User: An aspartate sits on a helix of this STAS/SEC14 domain-containing protein from Flavobacteriaceae, beside a hydrophobic patch and a strand bearing lysines. How does my nanobody meet that site?

Target: MKKTLKLPVGTFYIYNDYLIVEANEGETVTVESNDILVDIADTYYSGKEFVYITNRINSYSVDPAVYSKTSLITNLVGFAVVATNYISLSNAEIEKLFLSKPFESFTELEKAISWAKSIIKQNNTNIKTSDF

Starting nanobody: QVQLVESVGGLVQPGDSLRLSCAASGPNFKELIIAWFRQVPGKEREFVSHILFPSLKKYADSVEGRFTISRDSAKRTVYLQMNTLAPEDTAAYYCAAQRDFPEFGSPPEYFDSWGQGTLVTVSS

This is the structural model for those sequences.
């Protein structure tokens, strides 16, 4: 399933197993922005696992307090940051400390997508193996 | 195609409250933008409120703080709670739905399903 949502905070590209978000220039990601992610998880990923990919093509800030709420989203199984600049990659390493989910950063979107697919595939394999 | 049915409006006094409902039929209720617009005869329809998710609502400046939009996915219904009504709120109220949406907060041209409208009269 592929759908695009253009929201005030940014653009959300919804795929079957992963969500790509591109925040708008100058936005701040806060606890209120996490409520949108909770609603997307419930609406488009009900009953299935997904990976969140933030593609940092614009300058914006993240309040790290948001990640304690994001950690509570049960069907979110991975978090990827894609950025090419040093400041954004350095910020991602700090942000990683606040999220209690698998968190990785990448310089290429396609590598983040491959990682997302590997996380989903690994979880499905573990579930099926445990059903013996 | 989405079908929309508004509740019956009413005649109320200034300061009163009234709750409108919009029942939606058709697939993918959770993914719809549902909006309320209102129209005074001789004027263009004006935006009142939109909702996509429980966390994503928008209000016109003239109603913010007084009106509340909400949705009940189990009942496939969107509500508009109108508090502290004033004579300037007198209008025909329409619910509308947008199945495919490029942006949240789209103008009325992007809504392809409309209810029949319901009259709300606030006495002066």
């Amino acid at each position: 399933m592929k759908k695009t949502l253009k929201l005030p905070v940014g653009t959300f590209y919804i795929y079957n197993d992963y969500l790509i978000v591109e925040a708008n220039e100058g936005e701040t990601v806060t606890v209120e922005s996490n409520d949108i992610l909770v609603d997307i998880a419930d609406t488009y990923y009900s009953g299935k696992e997904f990976v969140y990919i933030t593609n940092r093509i614009n300058s914006y800030s993240v309040d790290p307090a948001v990640y304690s709420k994001t950690s509570l989203i049960t069907n979110l199984v991975g978090f990827a940051v894609v950025a090419t600049n040093y400041i954004s990659l350095s910020n991602a390493e700090i942000e990683k400390l606040f999220l209690s989910k698998p968190f990785e950063s990448f310089t290429e979107l396609e590598k983040a997508i491959s990682w997302a697919k590997s996380i989903i595939k690994q979880n499905n394999t573990n579930i099926k193996t445990s059903d013996f | 195609q989405v079908q929309l049915v508004e509740s019956v409006g009413g005649l109320v006094q200034p300061g009163d409250s009234l709750r409108l409902s919009c029942a939606a039929s058709g697939p993918n209720f959770k993914e719809l933008i549902i909006a309320w617009f209102r129209q005074v005869p001789g004027k263009e329809r004006e935006f009142v409120s939109h909702i996509l998710f429980p966390s994503l609502k928008k209000y016109a400046d003239s109603v913010e703080g007084r009106f509340t939009i909400s949705r009940d996915s189990a009942k496939r219904t969107v509500y508009l709670q109108m508090n502290t009504l004033a004579p300037e709120d007198t209008a025909a109220y329409y619910c509308a739905a947008q199945r495919d949406f490029p942006e949240f907060g789209s103008p009325p041209e992007y809504f392809d399903s409309w209810g029949q409208g319901t009259l709300v009269t606030v006495s002066s």

Advisor: The structures here are modeled, so every effect on binding is a prediction rather than a measurement. That aspartate, target Asp39, hydrogen-bonds with Ser55 in the binder's CDR2 loop, numbering each chain sequentially. Nearby, binder Phe53 lies against target Leu5, Asp39, Ile40, Thr43 and Tyr44, and binder Leu56 meets target Leu7. Glu31 of CDR1 rests on target Tyr44, and Glu103 of CDR3 on target Lys6.

User: What happens with arginine in place of Pro54, tyrosine in place of Glu103 and arginine in place of Phe104 in the binder?

Advisor: Predicted affinity falls. Arg54 forms salt bridges with target Asp39 and Asp42, but Phe53 loses target Ile40. Position 103 trades target Lys6 for Leu7 and Pro8, and Arg104 finds no lasting partner. The new charge pairs apparently fail to cover the costs.

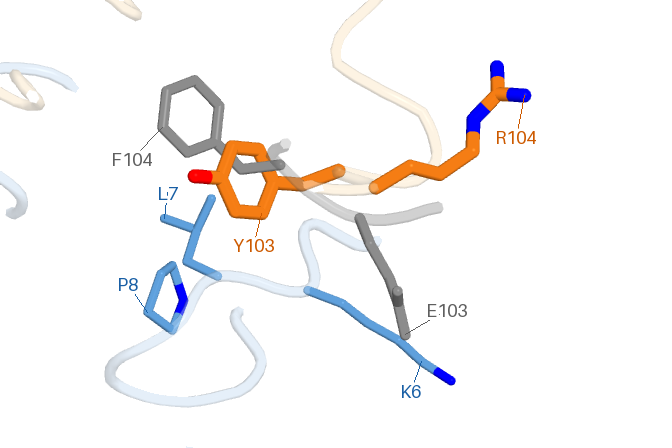
Tyrosine in place of Glu103 and arginine in place of Phe104, with old side chains gray, new ones orange, and target Lys6, Leu7 and Pro8 blue. Dashes in these pictures mark polar contacts in a single prediction; the description keeps to bonds found in a majority of the models.

User: And aspartate in place of Glu103, with threonine in place of Phe104?

Advisor: Predicted binding is essentially unchanged. Glu103 leans on target Lys6 and Phe104 grazes it, while neither replacement holds a contact, suggesting those touches contribute little here. The starting nanobody remains the working design.

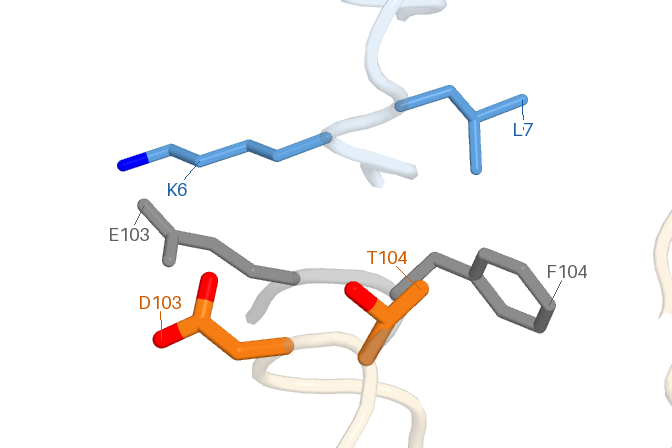
Aspartate in place of Glu103 and threonine in place of Phe104, near target Lys6 and Leu7.

User: What about asparagine in place of Glu31 and valine in place of Phe53?

Advisor: This mutant badly underperforms in silico. It has no reliable placement on the target. Valine is probably too short to cover the phenyl ring's hydrophobic patch, though the substitution at 31 may contribute.

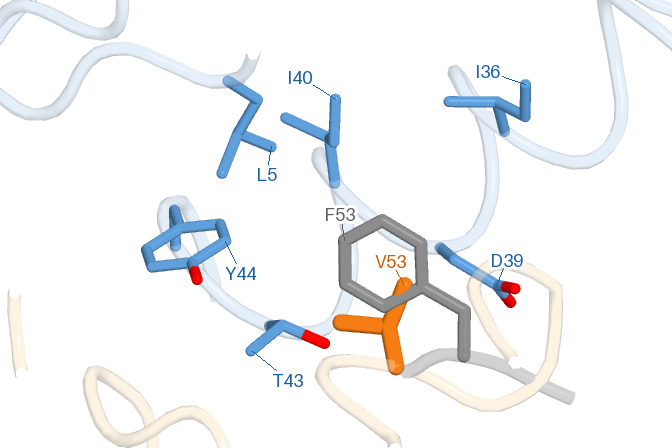
Valine in place of Phe53, with target Leu5, Ile40 and Tyr44.

User: How about lysine in place of Pro54 and threonine in place of Pro102?

Advisor: Predicted affinity rises, and this becomes the working design. Both prolines only brush the target. Now the Lys54 backbone hydrogen-bonds to target Asp39, and Thr102 pairs backbone to backbone with target Lys6, although Ser55 slips off target Asp35. Proline lacks an amide hydrogen and constrains the chain, so its removal may help either loop settle.

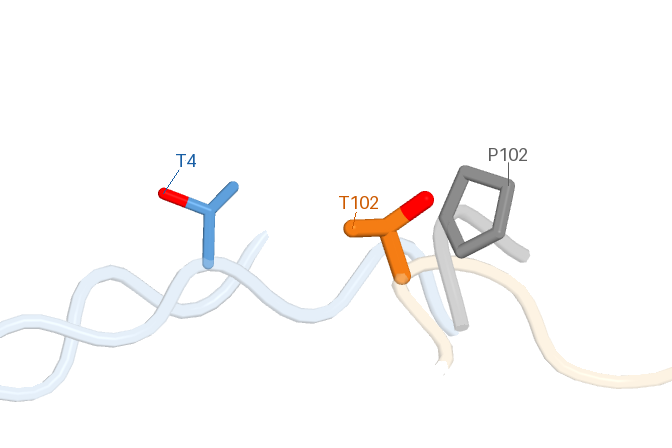
Threonine in place of Pro102, beside target Thr4.

User: Glutamine in place of Glu31, together with threonine in place of Phe53?

Advisor: Predicted binding is weaker. Gln31 stays against target Tyr44 and hydrogen-bonds to the target Thr43 backbone. Thr53 hydrogen-bonds to target Asp39 but gives up the ring's contacts with target Leu5, Ile40, Thr43 and Tyr44. Polar bonds seem a poor exchange for that buried surface.

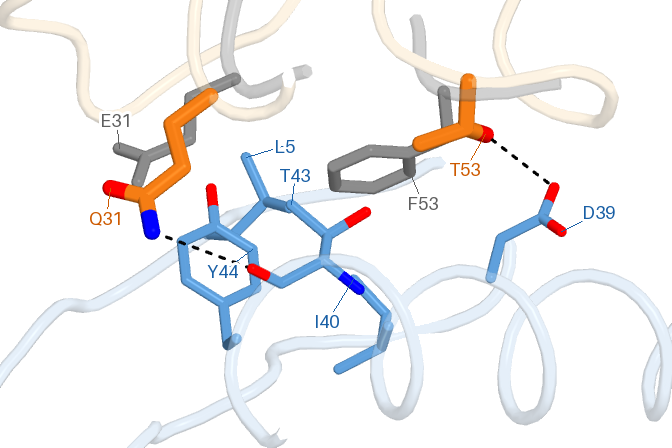
Threonine in place of Phe53 and glutamine in place of Glu31, near target Asp39, Thr43 and Tyr44.

User: What do lysine in place of Glu31 and valine in place of Phe101 do?

Advisor: The mutant outperforms the working design in silico, and both substitutions carry forward. Lys31 touches target Thr43 and Tyr44 just as glutamate does. Position 101 exchanges packing against target Leu5 for a backbone hydrogen bond to target Lys3. That bond may help, as may a positive charge near an acidic helix, but their effects cannot be separated.

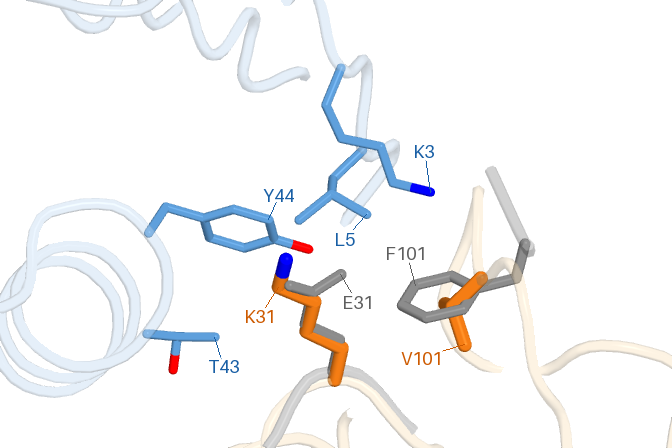
Valine in place of Phe101 and lysine in place of Glu31, with target Lys3, Leu5, Thr43 and Tyr44.

User: And histidine in place of Leu52, plus tyrosine in place of Phe53?

Advisor: Predicted affinity falls sharply. No dependable complex emerges. Leu52 only skims target Leu7, but histidine could disturb the loop, or tyrosine's hydroxyl could be unwelcome in the patch that Phe53 fills.

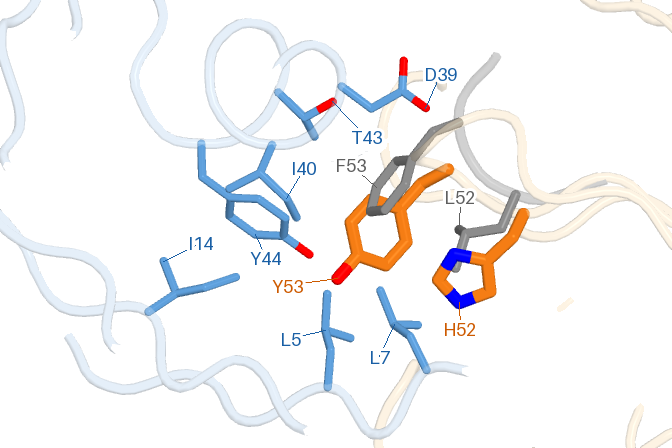
Tyrosine in place of Phe53 and histidine in place of Leu52, overlaid on the working design's pose near target Leu5, Leu7 and Ile40.

User: What about threonine in place of Ser55 and serine in place of Thr102?

Advisor: This pair underperforms in silico. With either residue, position 55 touches target Asp35 and hydrogen-bonds to target Asp39, and position 102 keeps its backbone bond to target Lys6. The contacts do not explain the decline.

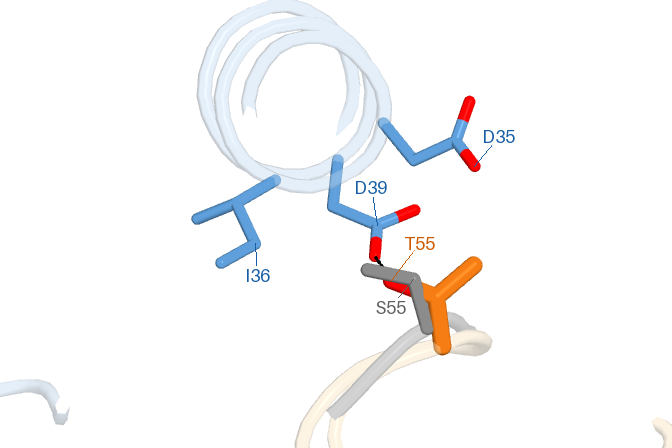
Threonine in place of Ser55, beside target Asp35, Ile36 and Asp39.

User: Suppose the binder has valine in place of Leu56, aspartate in place of Glu103 and asparagine in place of Gly105?

Advisor: Predicted binding is stronger, and all three enter the working design. Val56 keeps target Pro8 and Ile36 but releases target Leu7, which binder Phe104 now covers. Asp103 adds a salt bridge to target Lys6, while position 105 still makes no lasting contact. The earlier Asp103 mutant lacks this bridge, so it probably depends on the surrounding loop.

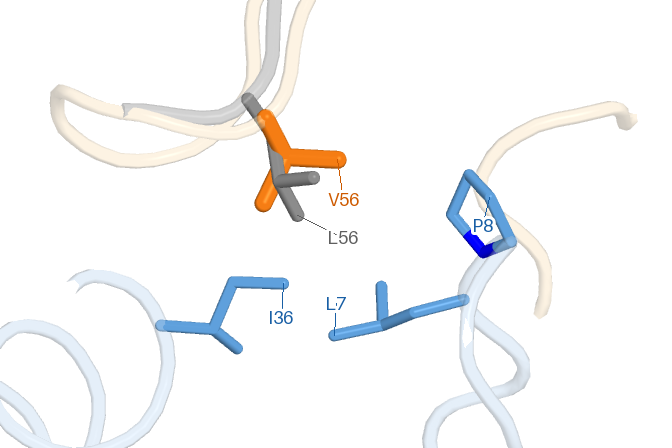
Valine in place of Leu56, with target Leu7, Pro8 and Ile36.

User: Valine in place of Thr102 and leucine in place of Asp103?

Advisor: Predicted binding is much weaker. Val102 preserves the backbone bond to target Lys6, and Leu103 still touches that lysine but cannot pair with its charge. Binder Val56 and Phe104 also lose target Pro8. The missing salt bridge is a plausible contributor.

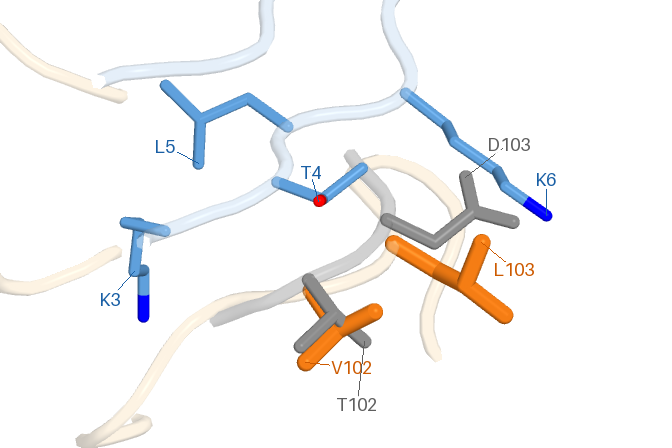
Valine in place of Thr102 and leucine in place of Asp103, along target Lys3 to Lys6.

User: How about histidine in place of Lys30, tryptophan in place of Lys31 and tyrosine in place of Lys54?

Advisor: In silico, the mutant underperforms by a wide margin. Its position on the target is uncertain. All three lysines lie by the target helix, near Asp39, Asp42, Thr43 or Tyr44, so rings there might crowd the surface or remove useful charge attraction.

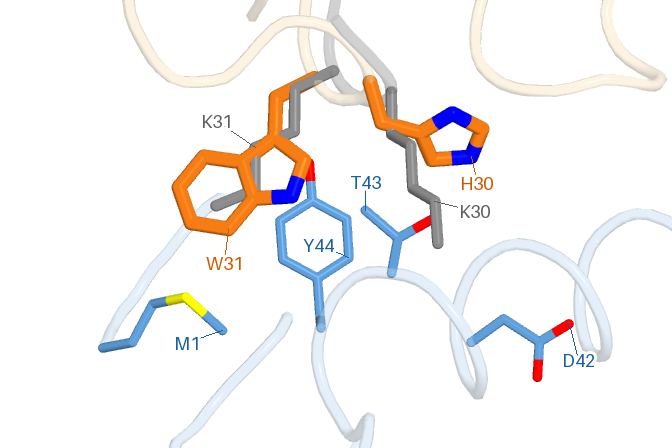
Tryptophan in place of Lys31 and histidine in place of Lys30, near target Asp42, Thr43 and Tyr44.

User: And tryptophan in place of Asp103, with alanine in place of Phe104?

Advisor: Predicted affinity falls steeply. Trp103 meets target Lys6 without the salt bridge. Ala104 retains the backbone bond that Phe104 makes to that lysine, but loses target Leu7 and Pro8. Binder Val56 shifts from target Pro8 to Leu7. Both lost charge pairing and lost packing probably matter.

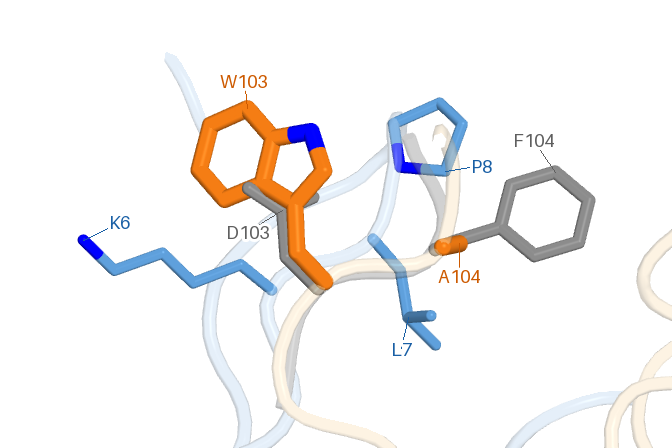
Alanine in place of Phe104 and tryptophan in place of Asp103, with target Lys6, Leu7 and Pro8.

User: What comes of proline in place of Thr102 and tyrosine in place of Phe104?

Advisor: Far weaker binding is predicted. Both positions keep their contacts, and binder Asp100 even gains a salt bridge to target Lys3. However, Val56 leaves target Pro8, and Asp103 no longer nestles against target Lys6. These modest shifts hardly explain so large a drop.

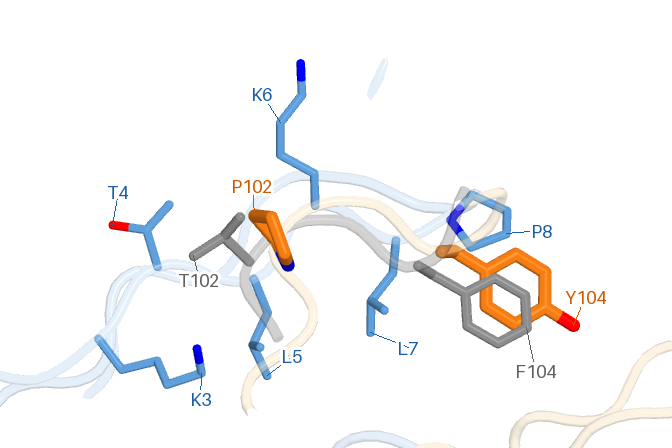
Tyrosine in place of Phe104 and proline in place of Thr102, along target Lys3 to Pro8.

User: Histidine in place of Val101 and tyrosine in place of Thr102?

Advisor: This mutant greatly underperforms in silico. Tyr102 adds a backbone bond to target Thr4 and contact with target Leu7, but His101 loses the bond to target Lys3. Binder Lys54, Val56 and Phe104 lose their holds on target Asp39, Pro8 and Leu7, respectively, suggesting that the bulkier pair unsettles both loops.

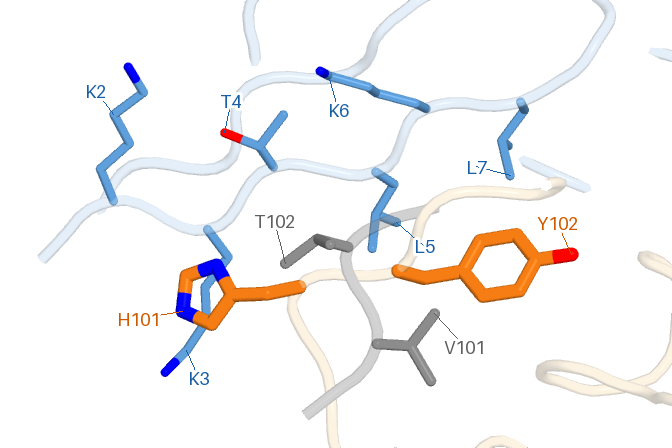
Tyrosine in place of Thr102 and histidine in place of Val101, along target Lys2 to Leu7.

User: What about glycine in place of Phe53 and leucine in place of Val101?

Advisor: There is a large fall in predicted affinity. The mutant settles into no trustworthy arrangement. Glycine removes the side chain that spans the target's helix and strand, a likely cause, though Leu101 may share responsibility.

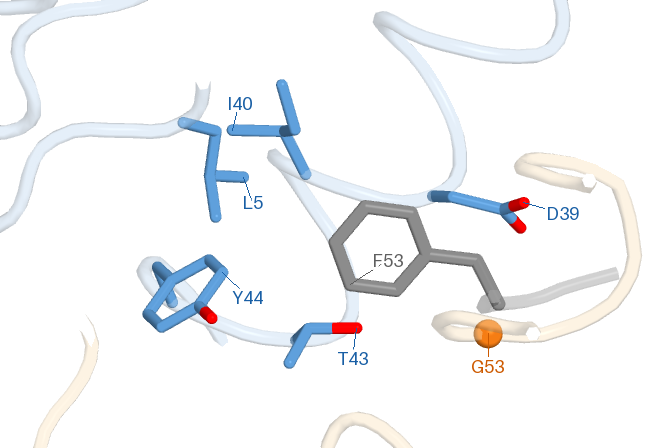
Glycine in place of Phe53, with target Leu5, Ile40 and Tyr44.

User: And phenylalanine in place of Val101, with tyrosine in place of Thr102?

Advisor: Predicted binding is far weaker. Phe101 loses the backbone bond to target Lys3 and merely grazes target Thr4. Tyr102 keeps the bond to target Lys6, and binder Asp100 gains a salt bridge to target Lys3. Earlier working designs accommodate Phe101, so the tyrosine, or two adjacent rings, may be the greater burden.

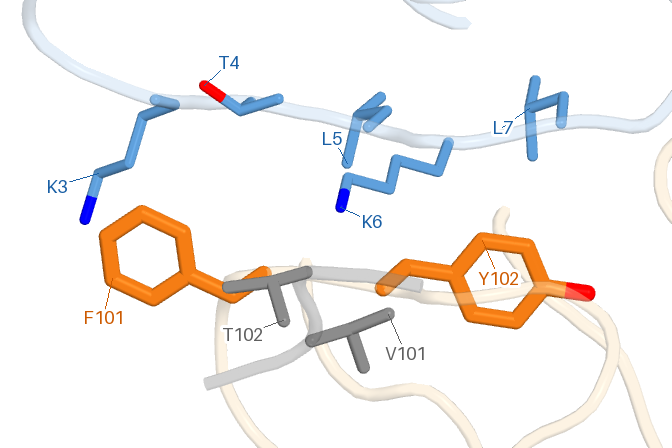
Tyrosine in place of Thr102 and phenylalanine in place of Val101, along target Lys3 to Leu7.

User: Which design comes out best?

Advisor: The working design carrying Lys31, Lys54, Val56, Val101, Thr102, Asp103 and Asn105. Its predicted binding is far stronger than the starting nanobody's, and its interface is modeled with confidence.

Final sequence: QVQLVESVGGLVQPGDSLRLSCAASGPNFKKLIIAWFRQVPGKEREFVSHILFKSVKKYADSVEGRFTISRDSAKRTVYLQMNTLAPEDTAAYYCAAQRDVTDFNSPPEYFDSWGQGTLVTVSS

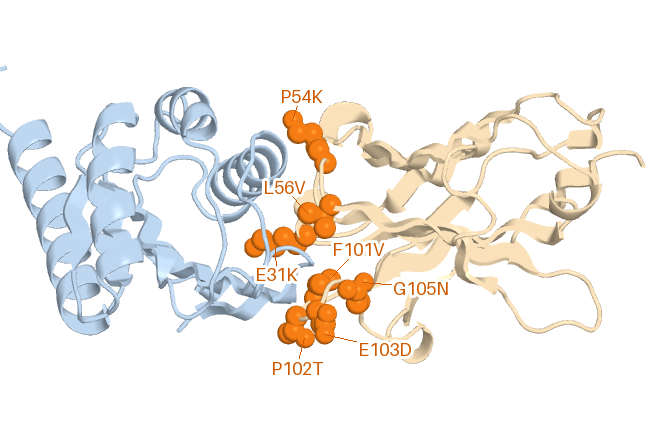
The whole final complex, with the target pale blue, the binder pale orange and side chains that differ from the start as orange spheres.

User: So what does this target want from a binder?

Advisor: The predictions favor a grip on both helix and strand, though each preference is inferred from substitutions made in groups. On the helix side, they favor phenylalanine at binder position 53 over the hydrophobic patch, with Lys54's backbone and Ser55 hydrogen-bonding to target Asp39. At the flanks, Lys31 rests on target Thr43 and Tyr44, and a compact, hydrophobic Val56 meets target Pro8 and Ile36.

Along the strand, they favor modestly sized residues at binder positions 101 and 102, here valine and threonine, whose backbones bond to target Lys3 and Lys6. Aspartate at 103 pairs with the charge of target Lys6, and phenylalanine at 104 covers target Leu7 and Pro8.

They argue against replacing binder Phe53, putting prolines at 54 and 102, placing rings at both 101 and 102, making 103 hydrophobic, or exchanging the helix-facing lysines for aromatics. In these models, an extra salt bridge or hydrogen bond is no assurance of improvement when established contacts are lost.